Q: What is the target?

A: It is ThiD, the hydroxymethylpyrimidine/phosphomethylpyrimidine kinase of Aquifex aeolicus. The site is mostly loops and helices, mixing charged side chains, glycines and hydrophobic patches.

Q: The target sequence is: MIALSIAGFDNSGGAGTLADIRTFKHFGIYGVAVITALAVQNTQKVYEVFPIPPDVVKEELKAIFEDFPIKGVKIGMLANKEIAEVVYETLKSKKTNFIVLDPVFRSKSGRELLSEEGVEFLKSEFIKIVDLITPNVPEAEILCGEEIKSLEDVKNCAQKIYSLGAKSVLIKGGHLKGNYAIDILYDGKSFYEFKAPKIAGKTPRGTGCVYSSAILANYLRHKDLIKAIKTAKDFITEAIKNSKKLGKGYEIMDF

The starting nanobody, numbered sequentially rather than by an antibody scheme, is: EVQLVESGGRLVRTGGSLRLSCAASGSKFSDYAMGWFRQAPGKEREVVALIFRKGGETWHADFVKGRFTISRDNAKNTVYLQMNSLKPEDTAVYYCAADMEHLRMQYWGQGTQVTVSS

Co-folded model of the target and the binder:
Amino acid sequence: MIALSIAGFDNSGGAGTLADIRTFKHFGIYGVAVITALAVQNTQKVYEVFPIPPDVVKEELKAIFEDFPIKGVKIGMLANKEIAEVVYETLKSKKTNFIVLDPVFRSKSGRELLSEEGVEFLKSEFIKIVDLITPNVPEAEILCGEEIKSLEDVKNCAQKIYSLGAKSVLIKGGHLKGNYAIDILYDGKSFYEFKAPKIAGKTPRGTGCVYSSAILANYLRHKDLIKAIKTAKDFITEAIKNSKKLGKGYEIMDF
Amino acid sequence: EVQLVESGGRLVRTGGSLRLSCAASGSKFSDYAMGWFRQAPGKEREVVALIFRKGGETWHADFVKGRFTISRDNAKNTVYLQMNSLKPEDTAVYYCAADMEHLRMQYWGQGTQVTVSS
Repeated sequence: MIALSIAGFDNSGGAGTLADIRTFKHFGIYGVAVITALAVQNTQKVYEVFPIPPDVVKEELKAIFEDFPIKGVKIGMLANKEIAEVVYETLKSKKTNFIVLDPVFRSKSGRELLSEEGVEFLKSEFIKIVDLITPNVPEAEILCGEEIKSLEDVKNCAQKIYSLGAKSVLIKGGHLKGNYAIDILYDGKSFYEFKAPKIAGKTPRGTGCVYSSAILANYLRHKDLIKAIKTAKDFITEAIKNSKKLGKGYEIMDF
Repeated sequence: EVQLVESGGRLVRTGGSLRLSCAASGSKFSDYAMGWFRQAPGKEREVVALIFRKGGETWHADFVKGRFTISRDNAKNTVYLQMNSLKPEDTAVYYCAADMEHLRMQYWGQGTQVTVSS
């Protein structure tokens, strides 16, 4: 079983394609990658990000799809509209892939990782081929165009994102209840909660990448989205708990 | 990065009232969910109250419901805990915390001591 990561290359290994491939391997899935951008970074900072020329992204996608029977695709950082268009046009023509989009718009340091034009293309076209979109609350606000101040707002926003064309919407951090990390899934029919204890004292990079990649891997294993998200939530919680300060900065999830 | 500084902790008589403040600096305050936690001697830190980003929904632990109220003033980058009908059991160090990434409280203050005398 083969999964494709389409994301940036974080040379520290904490996020991006390296984290995605490691996550697929952990769940027994063979991972292949198409890199959208090269990051010059370590565990302390991001120095620079170099988008890959769209023609190169296109040729890498072509090379992968002509050789491998891709069963699932995880999409992270897209960098710009031109790369997003190349990815969209390629995936639109492919049948049978389960597509998870982690809508990465900004880095932790606030660096823009998708232009305003790219965000509009994502909302108007790209989202229609997505089986699961996994925004956090700020990303969900961008997608639905409304502020989120309550669980009711989360549910309304999830329905609006669904109406844009995504087949299912997982909003991360959508409910306040005790010291828990609670995510809300809307599958077009019902709402589901996924709860795990918040981990204190750890701030590793790449949690979104690892979580979305784990969901894809477990969906390919189980063909059950609810079970896949639950397994991935438990996995990411444990990975954060066991993260290590391998460099001088942020912890890295070592699994 | 966000820095959090609590203030307002002091000695108060049973039945009294106290308002804690937590001043935030650095990043955009309104994007963080905020919380108050407390730790009594020899006990684990426990969540007291939470407030959603941008001044939305709140949540209060059952042991303080009706007595404590969390609020925020985004113009002043400050979160508050109004504590009424204080009991000796409320004696603890109170910590302010901030969460943007939903998986963990990312930033913590140094704490402020509240002591409730009989």

How are its variants judged?

A: Every structure and every effect on binding is computed, not measured. Each round builds on the best design so far and is compared with it.

Q: What do p.Arg53Val and p.Glu57Asp do in CDR2?

A: Predicted affinity decreases sharply. Binder Arg53 originally rests on target Val137 and Pro138 and pairs with Glu141, while binder Glu57 hydrogen-bonds to the backbone of target Lys149 and Leu151. Valine lacks the charge and aspartate has less reach, but no reliable pose emerges to show which matters.

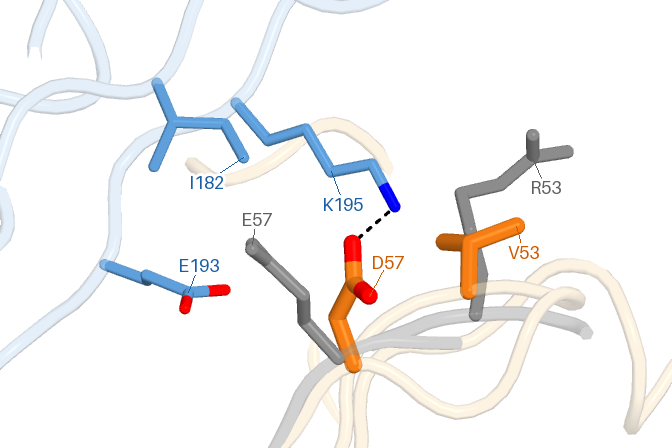
Mutations p.Arg53Val and p.Glu57Asp, with the old binder overlaid on the new pose, show old side chains in gray, new in orange, and target Ile182, Glu193 and Lys195 in blue. Only one of the repeated predictions is pictured each time, with dashes for its possible hydrogen bonds; the text follows the consensus of the predictions, so the two can differ.

Q: And p.Phe52Ala with p.Lys54His, in the same loop?

A: The pair is expected to hurt badly, leaving the binder's placement uncertain. Alanine removes the ring lying against target Ile148, Lys149 and Leu176. Histidine, mostly neutral, is unlikely to replace lysine's salt bridges to target Glu141 and Glu147.

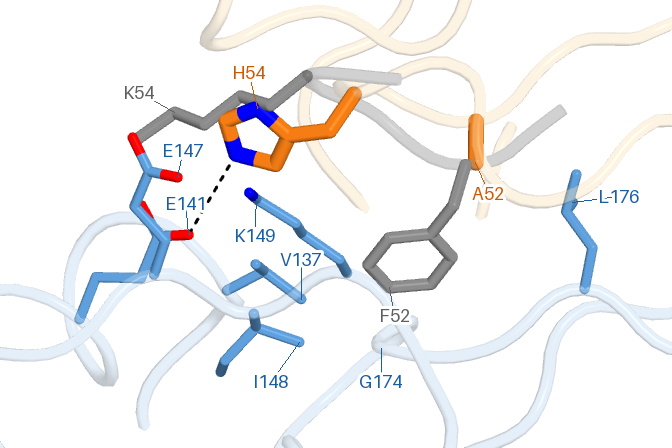
Mutations p.Phe52Ala and p.Lys54His appear with target Glu141, Glu147, Ile148 and Leu176.

Q: What about p.Phe52Tyr with p.Arg104Phe in CDR3?

A: Predicted affinity increases, and both are kept. Tyrosine retains the ring and adds hydrogen bonds to the backbone of target Leu151, Gly174 and Leu176. Binder Phe104 meets target Thr203 and Ile240 and removes a positive charge near target Lys108. Either better bonding or less repulsion could be responsible.

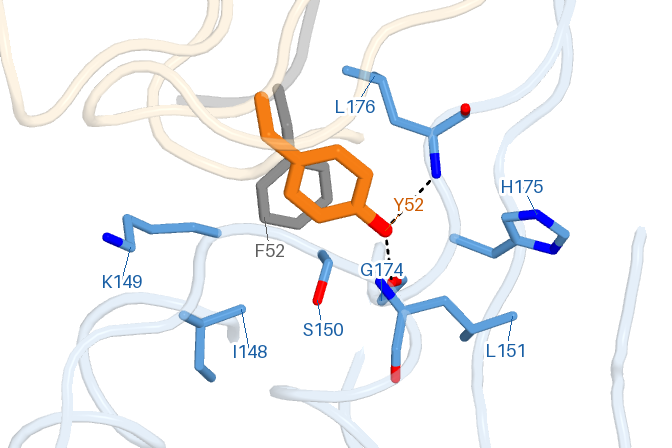
Mutation p.Phe52Tyr is shown with target Leu151, Gly174 and Leu176.

Q: How do p.Arg53Met and p.Lys54Asn fare?

A: They are predicted to destabilize the complex. Methionine still touches target Val137 and Pro138, and asparagine hydrogen-bonds to target Glu141 and Ile148. However, both positions lose their salt bridges, which may be too much at once beside this acidic patch.

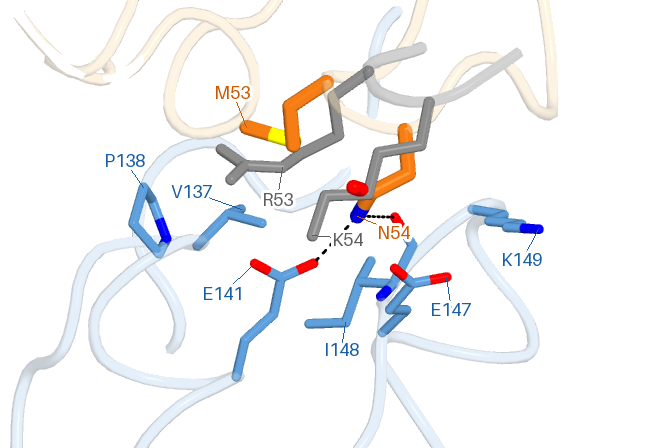
Mutations p.Arg53Met and p.Lys54Asn appear with target Val137, Pro138, Glu141 and Glu147.

Q: Suppose p.Lys54Asn comes with p.His102Phe in CDR3?

A: Predicted affinity decreases. Asparagine trades salt bridges for hydrogen bonds to target Glu141 and Glu147. Phenylalanine loses histidine's hydrogen bond to the backbone of target Gly173 and lies against Lys172, Asp183 and Tyr211, perhaps too polar a setting. Neither mutation can be blamed alone.

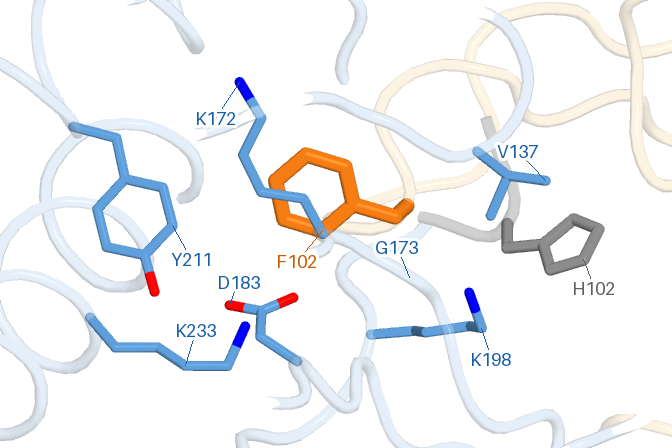
Mutation p.His102Phe is shown with target Lys172, Gly173, Asp183 and Tyr211.

Q: What happens with p.Lys54Ser and p.Leu103Phe?

A: This round is expected to help, and both carry forward. In CDR3, Leu103 touches target Lys172 and Gly173, whereas phenylalanine reaches Thr207, Tyr211, Ile236 and Ile240 and makes a backbone hydrogen bond with Ile199. Filling that largely hydrophobic patch plausibly outweighs the salt bridges that serine gives up.

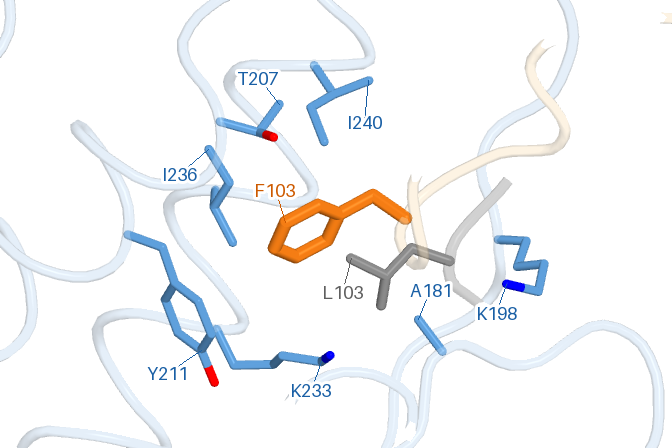
Mutation p.Leu103Phe appears with target Thr207, Tyr211, Ile236 and Ile240.

Q: And p.Leu50Ile alone, in CDR2?

A: It is predicted to destabilize the complex severely. Leucine sits against target Leu176 and Lys177, but the isoleucine variant has no dependable pose. Branching closer to the backbone may fit poorly against this loop.

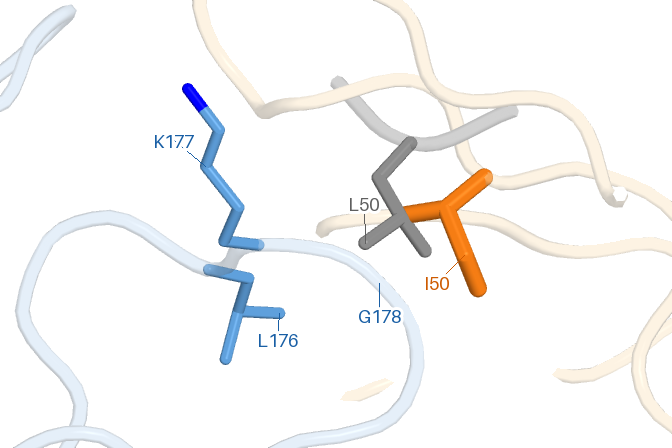
Mutation p.Leu50Ile is shown with target Leu176, Lys177 and Gly178.

Q: What does p.His102Asn do?

A: Predicted affinity decreases steeply. Histidine now contacts target Lys172 and Gly173 and hydrogen-bonds to Asp183 and Lys198. With asparagine the binder cannot be placed reliably, so the cause stays unclear.

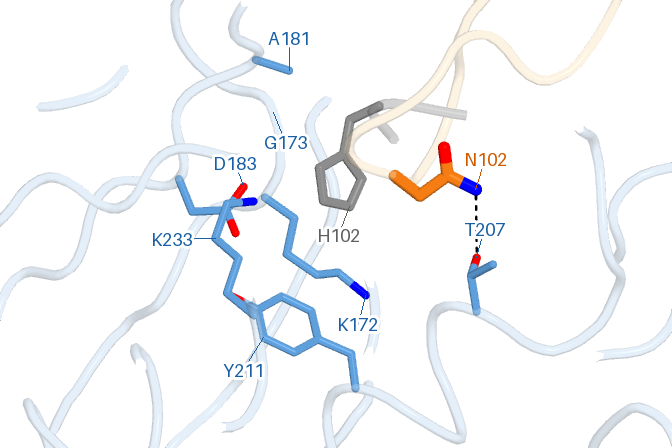
Mutation p.His102Asn appears with target Lys172, Gly173 and Asp183.

Q: And its neighbor, p.Glu101Gln?

A: Predicted affinity is essentially unchanged, so glutamate stays. Glutamine loses the salt bridge to target Lys108 but keeps the hydrogen bond to Thr207, suggesting that the charge pair adds little.

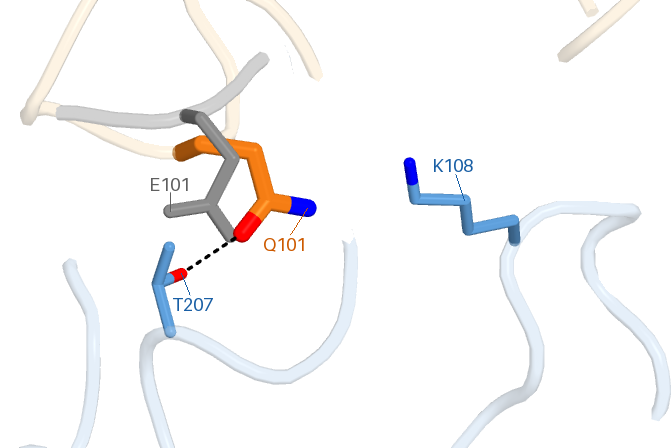
Mutation p.Glu101Gln is shown with target Lys108 and Thr207.

Q: How about p.Lys28Asp in CDR1 with p.Arg53Gln?

A: Together they are predicted to stabilize the complex, and both are kept. Binder Lys28 has no steady contact, while aspartate forms a salt bridge with target Arg106. Glutamine gives up arginine's bridge to target Glu141 but stays on Val137 and Pro138, so a positive charge there seems dispensable.

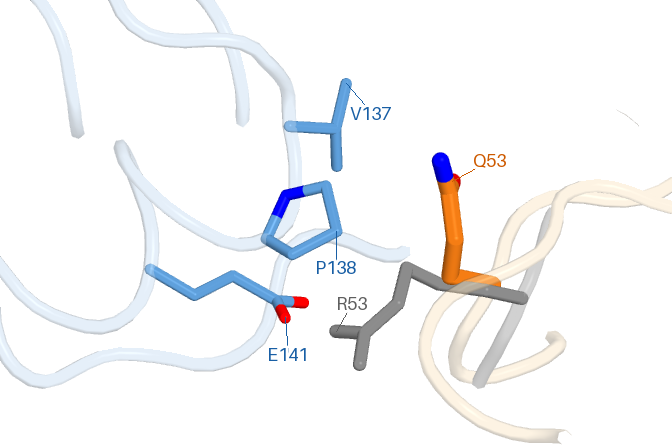
Mutation p.Arg53Gln appears with target Val137, Pro138 and Glu141.

Q: What follows from p.Gly55Tyr in CDR2 and p.Glu101Tyr?

A: They are expected to hurt greatly, and no trustworthy pose results. Binder Gly55 only grazes target Lys149, while binder Glu101 engages target Lys108 and Thr207. Since glutamine is tolerated at 101, bulk at either position or lost glycine flexibility is a likelier cause than lost charge.

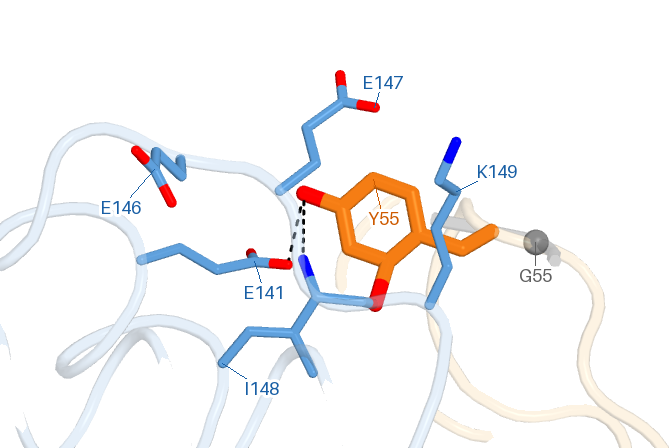
Mutation p.Gly55Tyr is shown with target Glu147, Ile148 and Lys149.

Q: And p.His102Gly with p.Met105Phe, both in CDR3?

A: Predicted affinity increases, making this the best design so far. Methionine only brushes target Thr203, whereas phenylalanine lies against target Lys198. Glycine surrenders most of histidine's contacts, but may let the loop settle in a way asparagine and phenylalanine cannot. The two contributions are not separated.

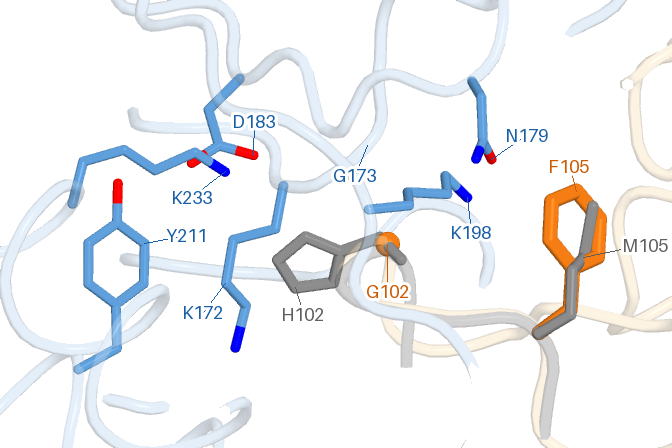
Mutations p.His102Gly and p.Met105Phe appear with target Gly173, Asp183 and Lys198.

Q: What of p.Tyr52Gln and p.Trp59Asn in CDR2?

A: A large decrease in affinity is predicted. Glutamine bonds to the backbone of target Ile148 but loses tyrosine's bonds to Leu151, Gly174 and Leu176. Asparagine merely skims target Lys177 and Gly178, which tryptophan covers. These loops probably need broad rings against them.

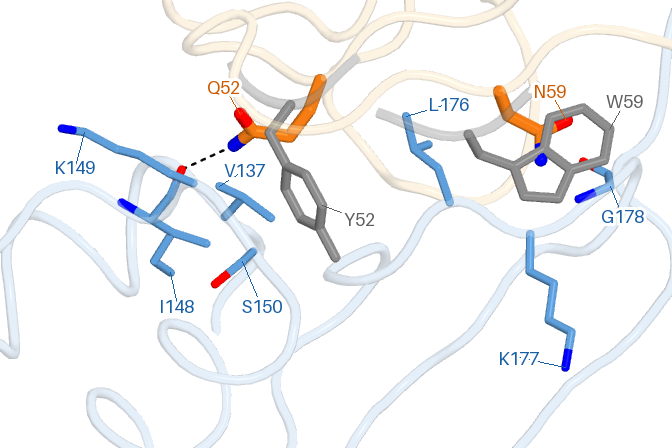
Mutations p.Tyr52Gln and p.Trp59Asn are shown with target Ile148, Leu176, Lys177 and Gly178.

Q: And p.Glu57Tyr?

A: It is expected to hurt substantially. Glutamate's hydrogen bonds to target Lys149 and Leu151 disappear. The new tyrosine bonds to target Gly174 and Leu176, previously partners of binder Tyr52, which now touches target Val137. This suggests that the loop is pushed out of register.

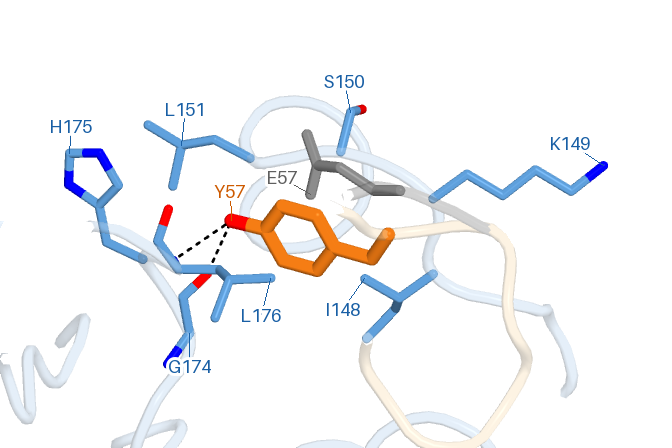
Mutation p.Glu57Tyr appears with target Lys149, Leu151, Gly174 and Leu176, with the old binder overlaid on the new pose.

Q: Which design ranks highest overall?

A: The one combining p.Lys28Asp, p.Phe52Tyr, p.Arg53Gln, p.Lys54Ser, p.His102Gly, p.Leu103Phe, p.Arg104Phe and p.Met105Phe. Its predicted affinity is far above the start's, and its interface is confidently modelled. Here binder Asp31, rather than Asp28, pairs with target Arg106.

Its sequence is: EVQLVESGGRLVRTGGSLRLSCAASGSDFSDYAMGWFRQAPGKEREVVALIYQSGGETWHADFVKGRFTISRDNAKNTVYLQMNSLKPEDTAVYYCAADMEGFFFQYWGQGTQVTVSS

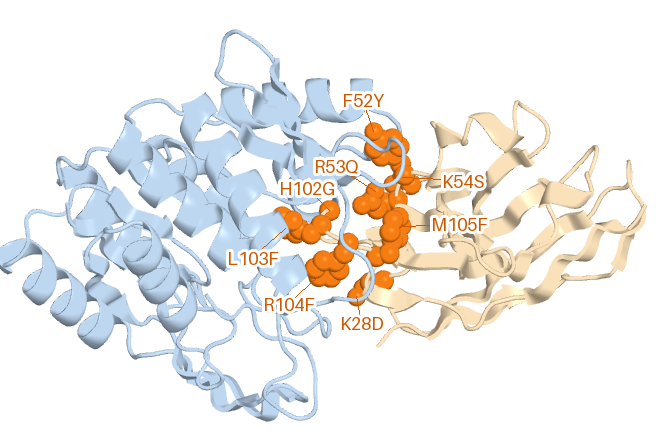
The whole complex shows the target in pale blue and the binder in pale orange, with side chains that differ from the start as orange spheres.

Q: What does this target want from a binder?

A: The predictions favor two anchors. In CDR2, Tyr52 and Glu57 hydrogen-bond to the target's backbone, while Leu50 and Trp59 cover the target loop from Leu176 to Gly178. In CDR3, phenylalanines at 103 and 104 gather around target Ile240, and another at 105 rests on target Lys198, accompanied by glycine at binder position 102.

Salt bridges from binder positions 53, 54 and 101 appear negotiable. The predictions disfavor isoleucine at 50, tyrosine at 57 and asparagine at 102. From paired mutations only, they also argue against removing the rings at 52 and 59 or placing tyrosines at 55 and 101.